Biochemist: The target is a DUF3892 domain-containing protein from Clostridiaceae: MKSLKIEKLIKDGEKNIIGYELNTGSIIDNEQAVYMIKKGELSGVRIVCDEKGKEKIEGRDFNLENLPEVK

The starting binder is a nanobody: QVQLVESGGGLVQAGGSLRLSCAASGFTSNNRLVHWYRQAPGKEREWVAAILMGFKGAHYADSVKGRFTISRDNAKNTVYLQMNSLKPEDTAVYYCNVLQFTAGGEDEEYWGQGTQVTVSA

Predicted structure:
């Protein structure tokens, strides 16, 4: 299997990221994305902590927020 | 063919509860994002809640947090909105919205016809 990558963002009605679409067409939520990064299963992303200590996802060499949104 | 049917609306006194249903048919997968929206007369449509099918996480607008609960029954292809501690400002037509994700294709958006919720003082 080729490396899994995040290709699109899934947002709620207040524009918070709630999930992602992968290059395979699969959908994952934020919790599963964090788990996959820790397991080395997602390429091109890293985990960062916000000011409250909550884990968030960031692109290593790109701005994750510039990815297209699912409609 | 895809159909969404909302139900469960009605007239209720402030402080009361209602449970809305969005019954879905004709979808080919559980690869869906389901929203509830509402629109009061003379106002812009407002997002209320969302659930990503296949996952446990539920998401809410700040105005309804702690009072509304979105849930799903995958066996019935139905999404629910449990509305508690209702206020007159919750009066609106409530709409179910579905975004169907498609691998290798365009995502498809569907709307229900809406169900009226009226909360009297």
């Amino acid at each position: 299997m080729k490396s899994l990558k995040i290709e699109k963002l899934i947002k709620d009605g207040e524009k918070n990221i709630i999930g992602y679409e992968l290059n395979t067409g699969s959908i994952i939520d934020n919790e599963q994305a964090v788990y996959m990064i820790k397991k080395g299963e997602l390429s091109g992303v890293r985990i960062v902590c916000d000011e409250k200590g909550k884990e968030k996802i960031e692109g290593r060499d790109f701005n994750l927020e510039n990815l297209p949104e699912v409609k | 063919q895809v159909q969404l049917v909302e139900s469960g609306g009605g007239l209720v006194q402030a402080g009361g509860s209602l449970r809305l249903s969005c019954a879905a048919s004709g979808f080919t997968s559980n690869n869906r994002l389901v929203h509830w929206y509402r629109q009061a007369p003379g106002k812009e449509r407002e997002w209320v809640a969302a659930i990503l099918m296949g996952f446990k996480g539920a998401h809410y607008a700040d105005s309804v947090k702690g009072r509304f609960t979105i849930s799903r029954d995958n066996a019935k292809n139905t999404v629910y909105l449990q509305m508690n501690s209702l206020k007159p400002e919750d009066t609106a037509v409530y709409y179910c919205n579905v975004l169907q994700f498609t691998a290798g294709g365009e995502d498809e958006e569907y709307w229900g016809q809406g169900t009226q919720v009226t909360v009297s003082a």

How does it sit?

Structural biologist: These structures are modelled, and every effect on binding is a prediction rather than a measurement. Numbering is sequential, not by an antibody scheme. The binder's Leu33 in CDR1, Leu52 and Phe55 in CDR2, and Leu99 and Phe101 in CDR3 cover a hydrophobic surface formed by target Ile10, Ile27, Ile28 and Val70. Framework Trp47 lies against the target loop from Asp12 to Glu14, and binder Glu109 forms a salt bridge with target Lys71.

Biochemist: Which direction does binding move with N31Y and F55M together?

Structural biologist: Downward, in the prediction, so the starting design stays. In CDR1, Tyr31 rests on target Ile27 as asparagine does. Met55 keeps phenylalanine's contacts with target Ile27, Ile28 and Asp29 and adds Gln32, while binder Glu109 loses its salt bridge. A flat ring may suit that surface better than a flexible chain, but neither substitution is isolated.

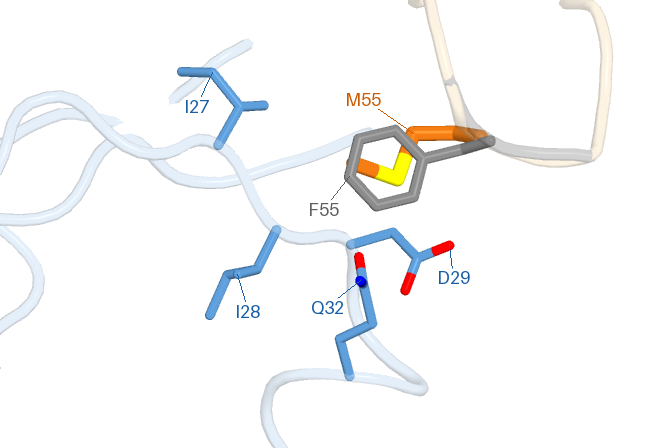
F55M beside target Ile27, Ile28, Asp29 and Gln32, with the old side chain gray, the new one orange and target residues blue. In every panel, a dashed line is a polar contact in that particular model; the text counts only contacts that most of the models share.

Biochemist: Would you expect K56P with L99I to destabilise the complex?

Structural biologist: No, it is predicted to be stabilised, and both carry forward. In CDR2, Lys56 has no lasting contact, whereas Pro56 grazes target Asp29. Ile99 meets target Val70 and Lys71 just as leucine does, and binder Glu109 again loses its bridge. Proline may stiffen the loop, or isoleucine may fit better; the credit cannot be divided.

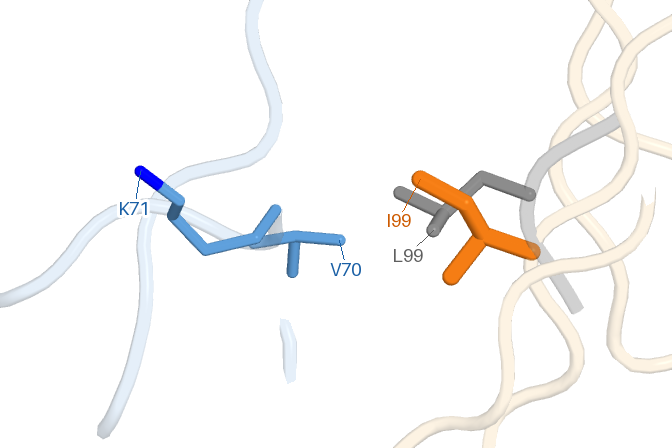
L99I beside target Val70 and Lys71.

Biochemist: Is the A103P version a better binder than the best design so far?

Structural biologist: No, they are predicted to be on par, so it is not kept. Ala103 in CDR3 skims target Thr24 and Gly25. Proline sits more firmly on Gly25, but binder Asn31 loses a hydrogen bond to that residue's backbone, perhaps cancelling the gain.

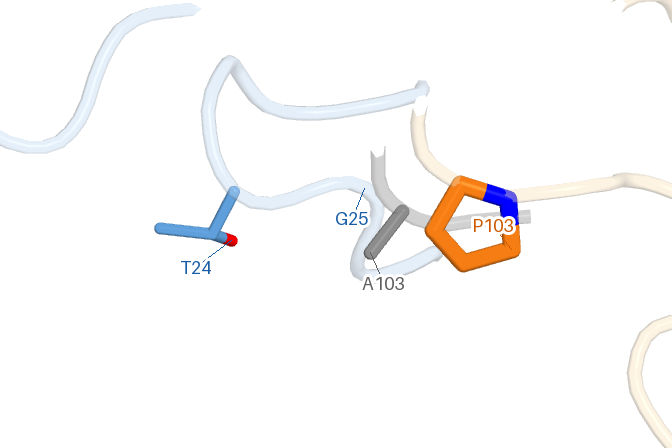
A103P beside target Thr24 and Gly25.

Biochemist: How would you characterise the effect of E109M?

Structural biologist: Neutral: predicted binding is unaltered, and Glu109 stays. In this background the CDR3 glutamate only brushes target Lys71, as does methionine, so its charge seems to contribute little.

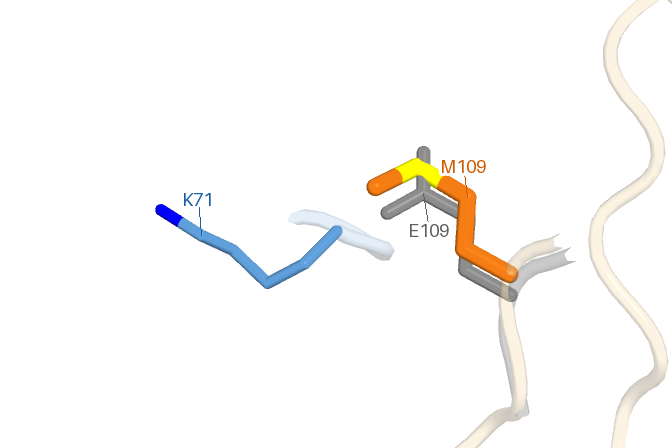
E109M beside target Lys71.

Biochemist: Is the G105R variant better, worse or the same?

Structural biologist: Better, by prediction, and it becomes the best design so far. Neither glycine nor arginine at this CDR3 position holds a contact with the target. Elsewhere, binder Phe55 gains target Gln32, while binder Leu52 and Phe101 leave target Ile27 and Ile10, respectively. These contacts do not explain the improvement.

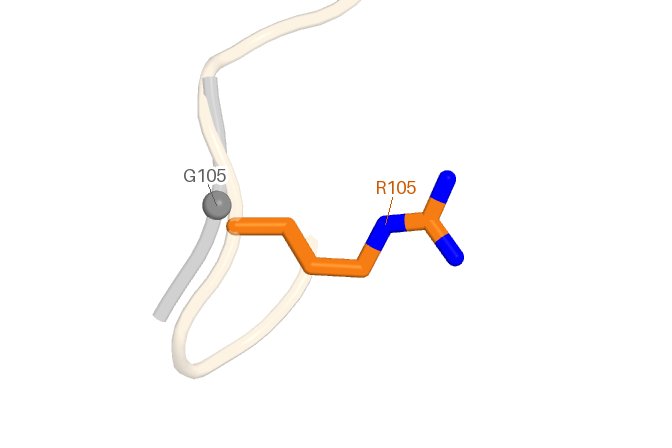
G105R, with no target residue near enough to draw.

Biochemist: Does D107F raise, lower or preserve binding?

Structural biologist: It lowers predicted binding sharply and is dropped. Asp107 in CDR3 now forms a salt bridge with target Lys8, despite the like charge of target Glu21 nearby. Phenylalanine instead leans on target Val70, and binder Phe101 loses contact with Glu21. Hydrophobic contact appears a poor exchange for the charge pair.

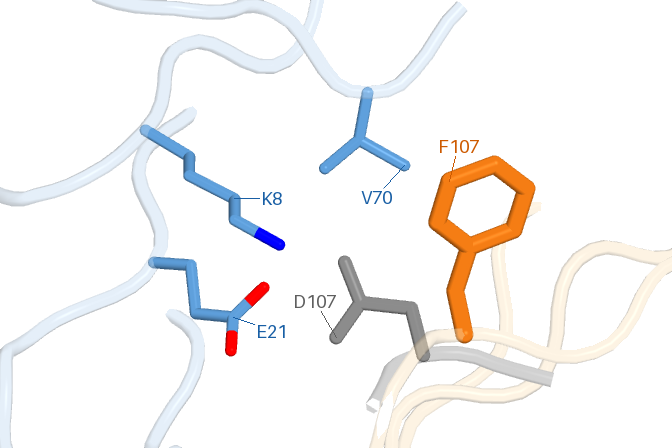
D107F beside target Lys8, Glu21 and Val70.

Biochemist: Which way does binding move with D107R?

Structural biologist: Downward, as modelled, so aspartate stays. Arginine reaches target Val70 and Lys71 and hydrogen bonds to the Lys71 backbone, but cannot pair with the positive Lys8. Binder Leu33 also leaves target Ile10. The new contacts apparently fail to cover these losses.

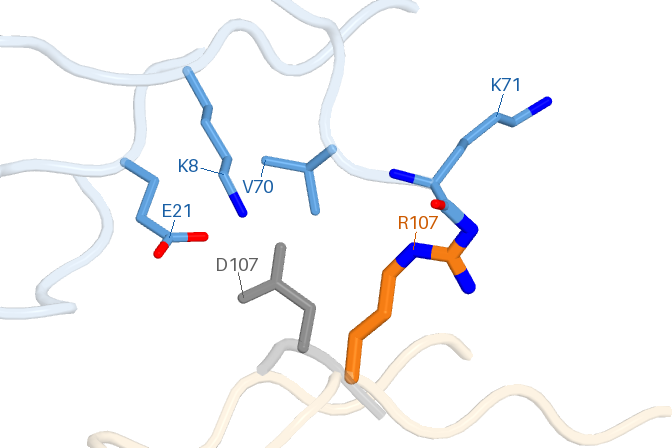
D107R beside target Lys8, Glu21, Val70 and Lys71.

Biochemist: Would you expect N31G to destabilise the complex?

Structural biologist: Yes, that is the prediction, so Asn31 remains. In the best design so far it hydrogen bonds to the backbone of target Gly25 and Ile27. Glycine makes no lasting contact, and its flexibility may also loosen CDR1.

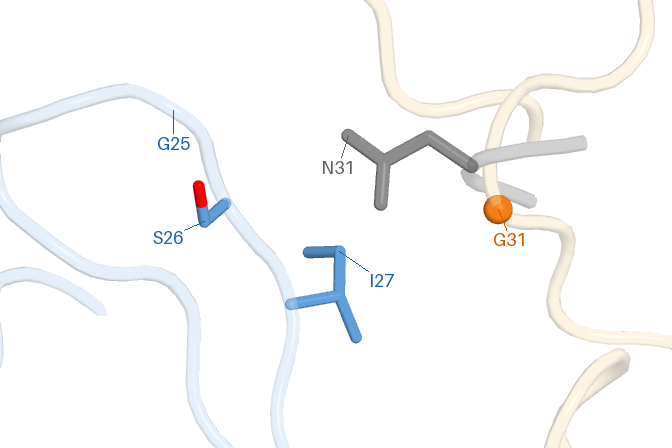
N31G beside target Gly25, Ser26 and Ile27.

Biochemist: Does R32L with D107P make a better binder?

Structural biologist: No, a poorer one is predicted, and neither is kept. Arg32 in CDR1 grazes target Ile27, and leucine loses even that. Pro107 meets target Val70 but gives up the bridge to Lys8, which binder Glu106 takes over. That replacement may be inadequate, although either substitution could be responsible.

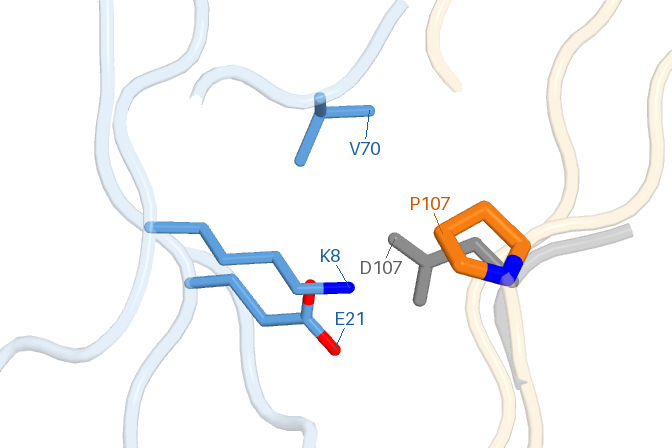
D107P beside target Lys8, Glu21 and Val70.

Biochemist: Characterise the effect of L33D with H59V.

Structural biologist: Strongly unfavourable: predicted binding suffers badly, and both are dropped. Leu33 normally covers target Ile10, and His59 in CDR2 lies against target Ile18. The variant has no reliable placement on the target, so its contacts cannot be read. Burying a charge against isoleucine is a plausible cause, but H59V may contribute.

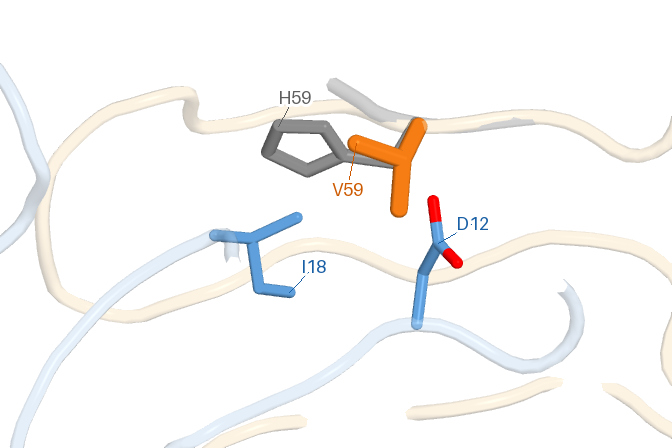
H59V, laid onto the earlier design's pose, beside target Asp12 and Ile18.

Biochemist: Is D107K better, worse or the same?

Structural biologist: Worse in the prediction, and it is set aside. Lysine lies along target Val70 and Lys71, with a hydrogen bond between its backbone and that of Lys71. As with arginine, the bridge to target Lys8 disappears, suggesting that this pairing matters more than relieving repulsion from target Glu21.

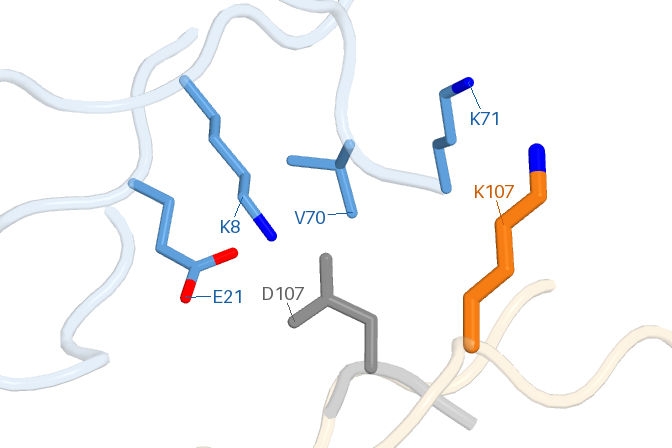
D107K beside target Lys8, Glu21, Val70 and Lys71.

Biochemist: Indicate whether L33E raises, lowers or preserves binding.

Structural biologist: It greatly lowers predicted binding, so Leu33 stays. With glutamate replacing the leucine against target Ile10, no dependable binding arrangement emerges. An acid here is thus damaging by itself, probably because a carboxylate must shed water to enter a greasy site.

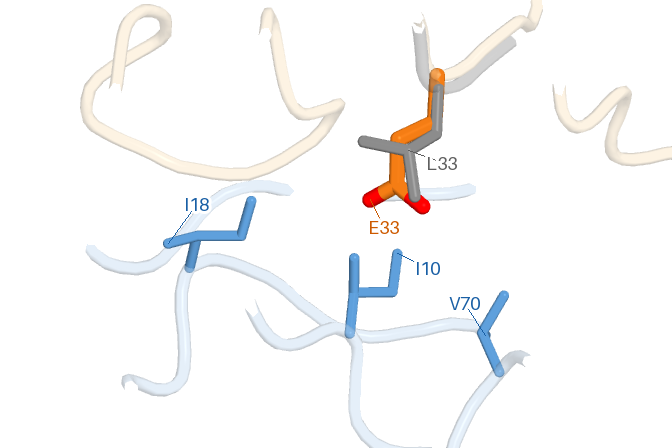
L33E, laid onto the earlier design's pose, beside target Ile10, Ile18 and Val70.

Biochemist: In which direction does D107N move binding?

Structural biologist: Downward, as computed, and it is not kept. Asparagine only skims target Lys8, Glu21 and Val70, without the salt bridge. Since it has nearly aspartate's shape, this is the cleanest suggestion that the negative charge matters.

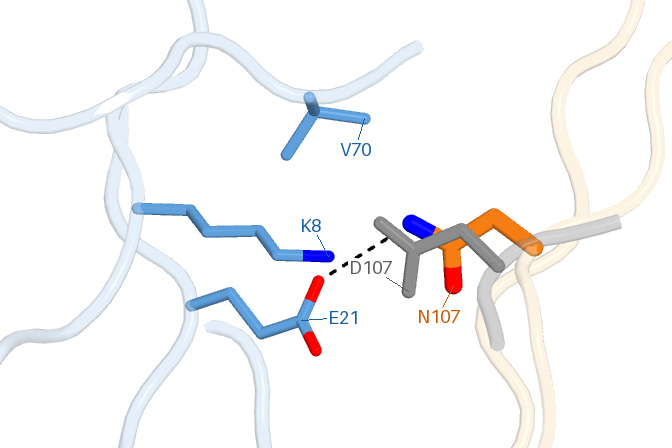
D107N beside target Lys8, Glu21 and Val70.

Biochemist: Would you expect H35R to destabilise the complex?

Structural biologist: No, stabilisation is predicted, making this the best design so far. His35, at the end of CDR1, just reaches target Lys11. The longer arginine donates a hydrogen bond to the backbone of target Lys71, plausibly securing the target's C-terminus. Binder Leu52 also regains target Ile27, and framework Asp62 settles against target Glu14.

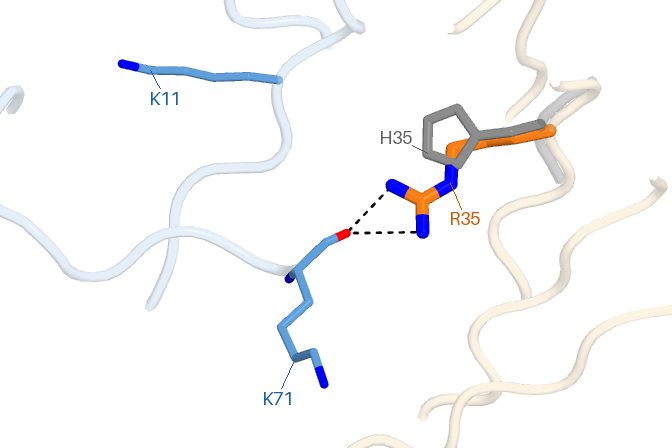
H35R beside target Lys11 and Lys71.

Biochemist: Is the I99F version a better binder than that?

Structural biologist: No, it is predicted to be poorer, so Ile99 stays. Isoleucine now contacts target Val70, while phenylalanine touches both Val70 and Lys71. The added contact does not explain the decline, though the ring may be too bulky.

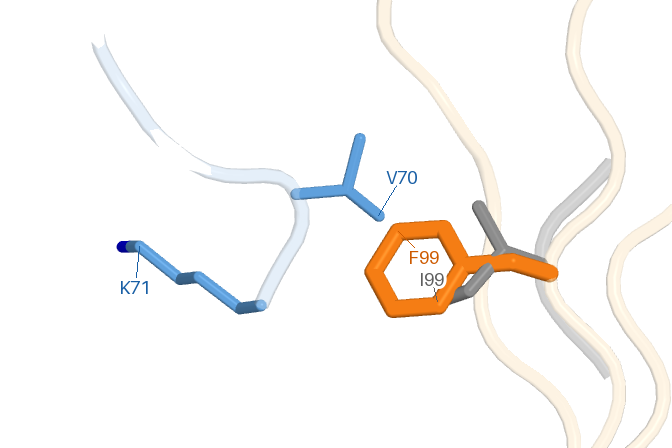
I99F beside target Val70 and Lys71.

Biochemist: What is the effect of L52A?

Structural biologist: Unfavourable: modelled binding suffers, and leucine is retained. Leu52 spans target Ile10, Ile27 and Asp29, whereas alanine scarcely reaches Ile27. Binder Leu33 and Phe55 also lose target Ile10 and Gln32, respectively. Leucine probably fills space that helps seat its neighbours.

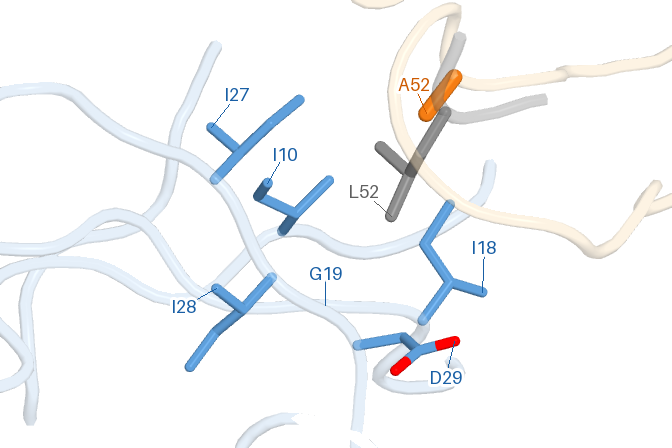
L52A beside target Ile10, Ile18, Ile27 and Asp29.

Biochemist: Is F55Y better, worse or the same?

Structural biologist: About the same, by prediction, so Phe55 stays. Tyrosine keeps the packing against target Ile28, Asp29 and Gln32, and trades packing on Ile27 for a hydrogen bond to its backbone. Either ring seems to serve.

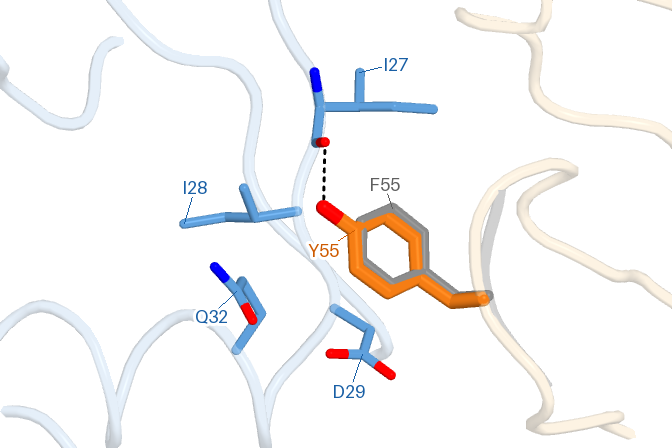
F55Y beside target Ile27, Ile28, Asp29 and Gln32.

Biochemist: Does R32V raise, lower or preserve binding?

Structural biologist: It preserves predicted binding and is not carried forward. Arginine and valine both make only glancing contact with target Ile27, which may be why such different side chains fare alike.

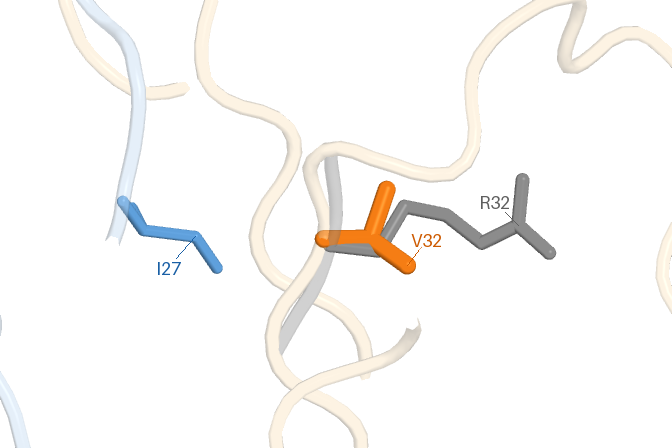
R32V beside target Ile27.

Biochemist: Which way does binding move with F101I and D107E?

Structural biologist: Downward, in the prediction, so neither is kept. Ile101 retains phenylalanine's contacts with target Glu21, Ile27 and Val70. Glu107 keeps the bridge to target Lys8 and stays near Glu21, adding contact with Val70 and a hydrogen bond to the Lys71 backbone. The contacts offer no clear explanation; either losing the ring or lengthening the acid could be costly.

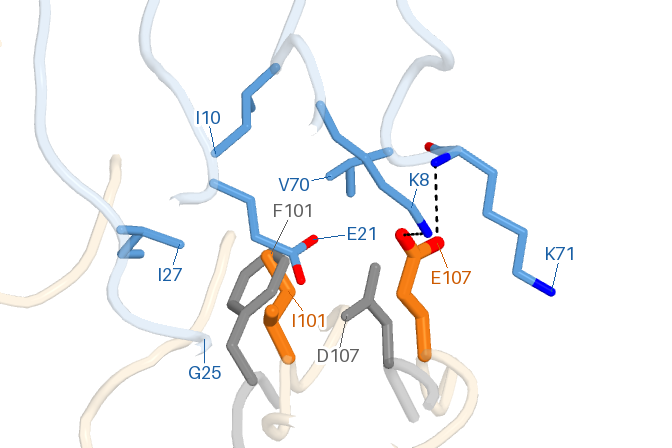
F101I and D107E beside target Lys8, Glu21, Ile27, Val70 and Lys71.

Biochemist: Which design is best overall?

Structural biologist: The one carrying H35R, K56P, L99I and G105R, which is predicted to bind far better than the start, with a confidently modelled interface: QVQLVESGGGLVQAGGSLRLSCAASGFTSNNRLVRWYRQAPGKEREWVAAILMGFPGAHYADSVKGRFTISRDNAKNTVYLQMNSLKPEDTAVYYCNVIQFTAGREDEEYWGQGTQVTVSA

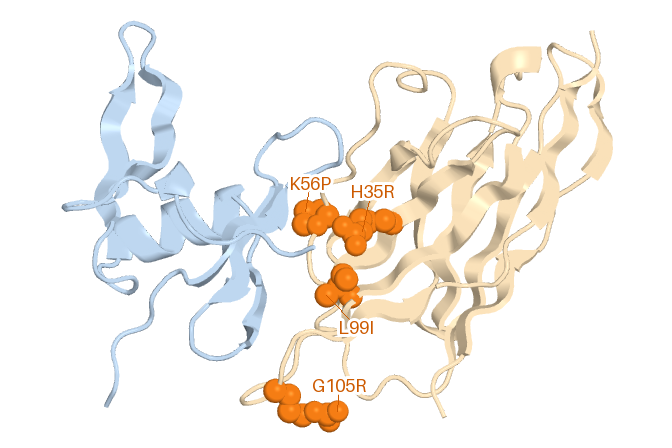
The whole final complex, with the target pale blue, the binder pale orange and the side chains changed by H35R, K56P, L99I and G105R as orange spheres.

Biochemist: What does this target want from a binder?

Structural biologist: The predictions favour a hydrophobic centre: binder Leu33 on target Ile10, a side chain of leucine's bulk at 52, and phenylalanine or tyrosine at 55 along target Ile27 to Asp29. Against target Val70 they prefer isoleucine to phenylalanine at 99, with binder Phe101 alongside. Binder Trp47 and His59 extend the interface, though their individual contributions, like that of Phe101, are untested.

Around that centre, they favour binder Asn31 and Arg35 for hydrogen bonds to the target's backbone, and Asp107 opposite target Lys8. Binder Arg105 helps for unclear reasons, and Pro56 is supported only together with Ile99. Binder positions 32, 103 and 109 tolerate the single substitutions tried, even though Glu109 bridges to target Lys71 in the final model. The predictions argue against an acid at 33, stripping the side chain at 31 or 52, and neutralising or reversing the charge at 107, even when new contacts appear in exchange.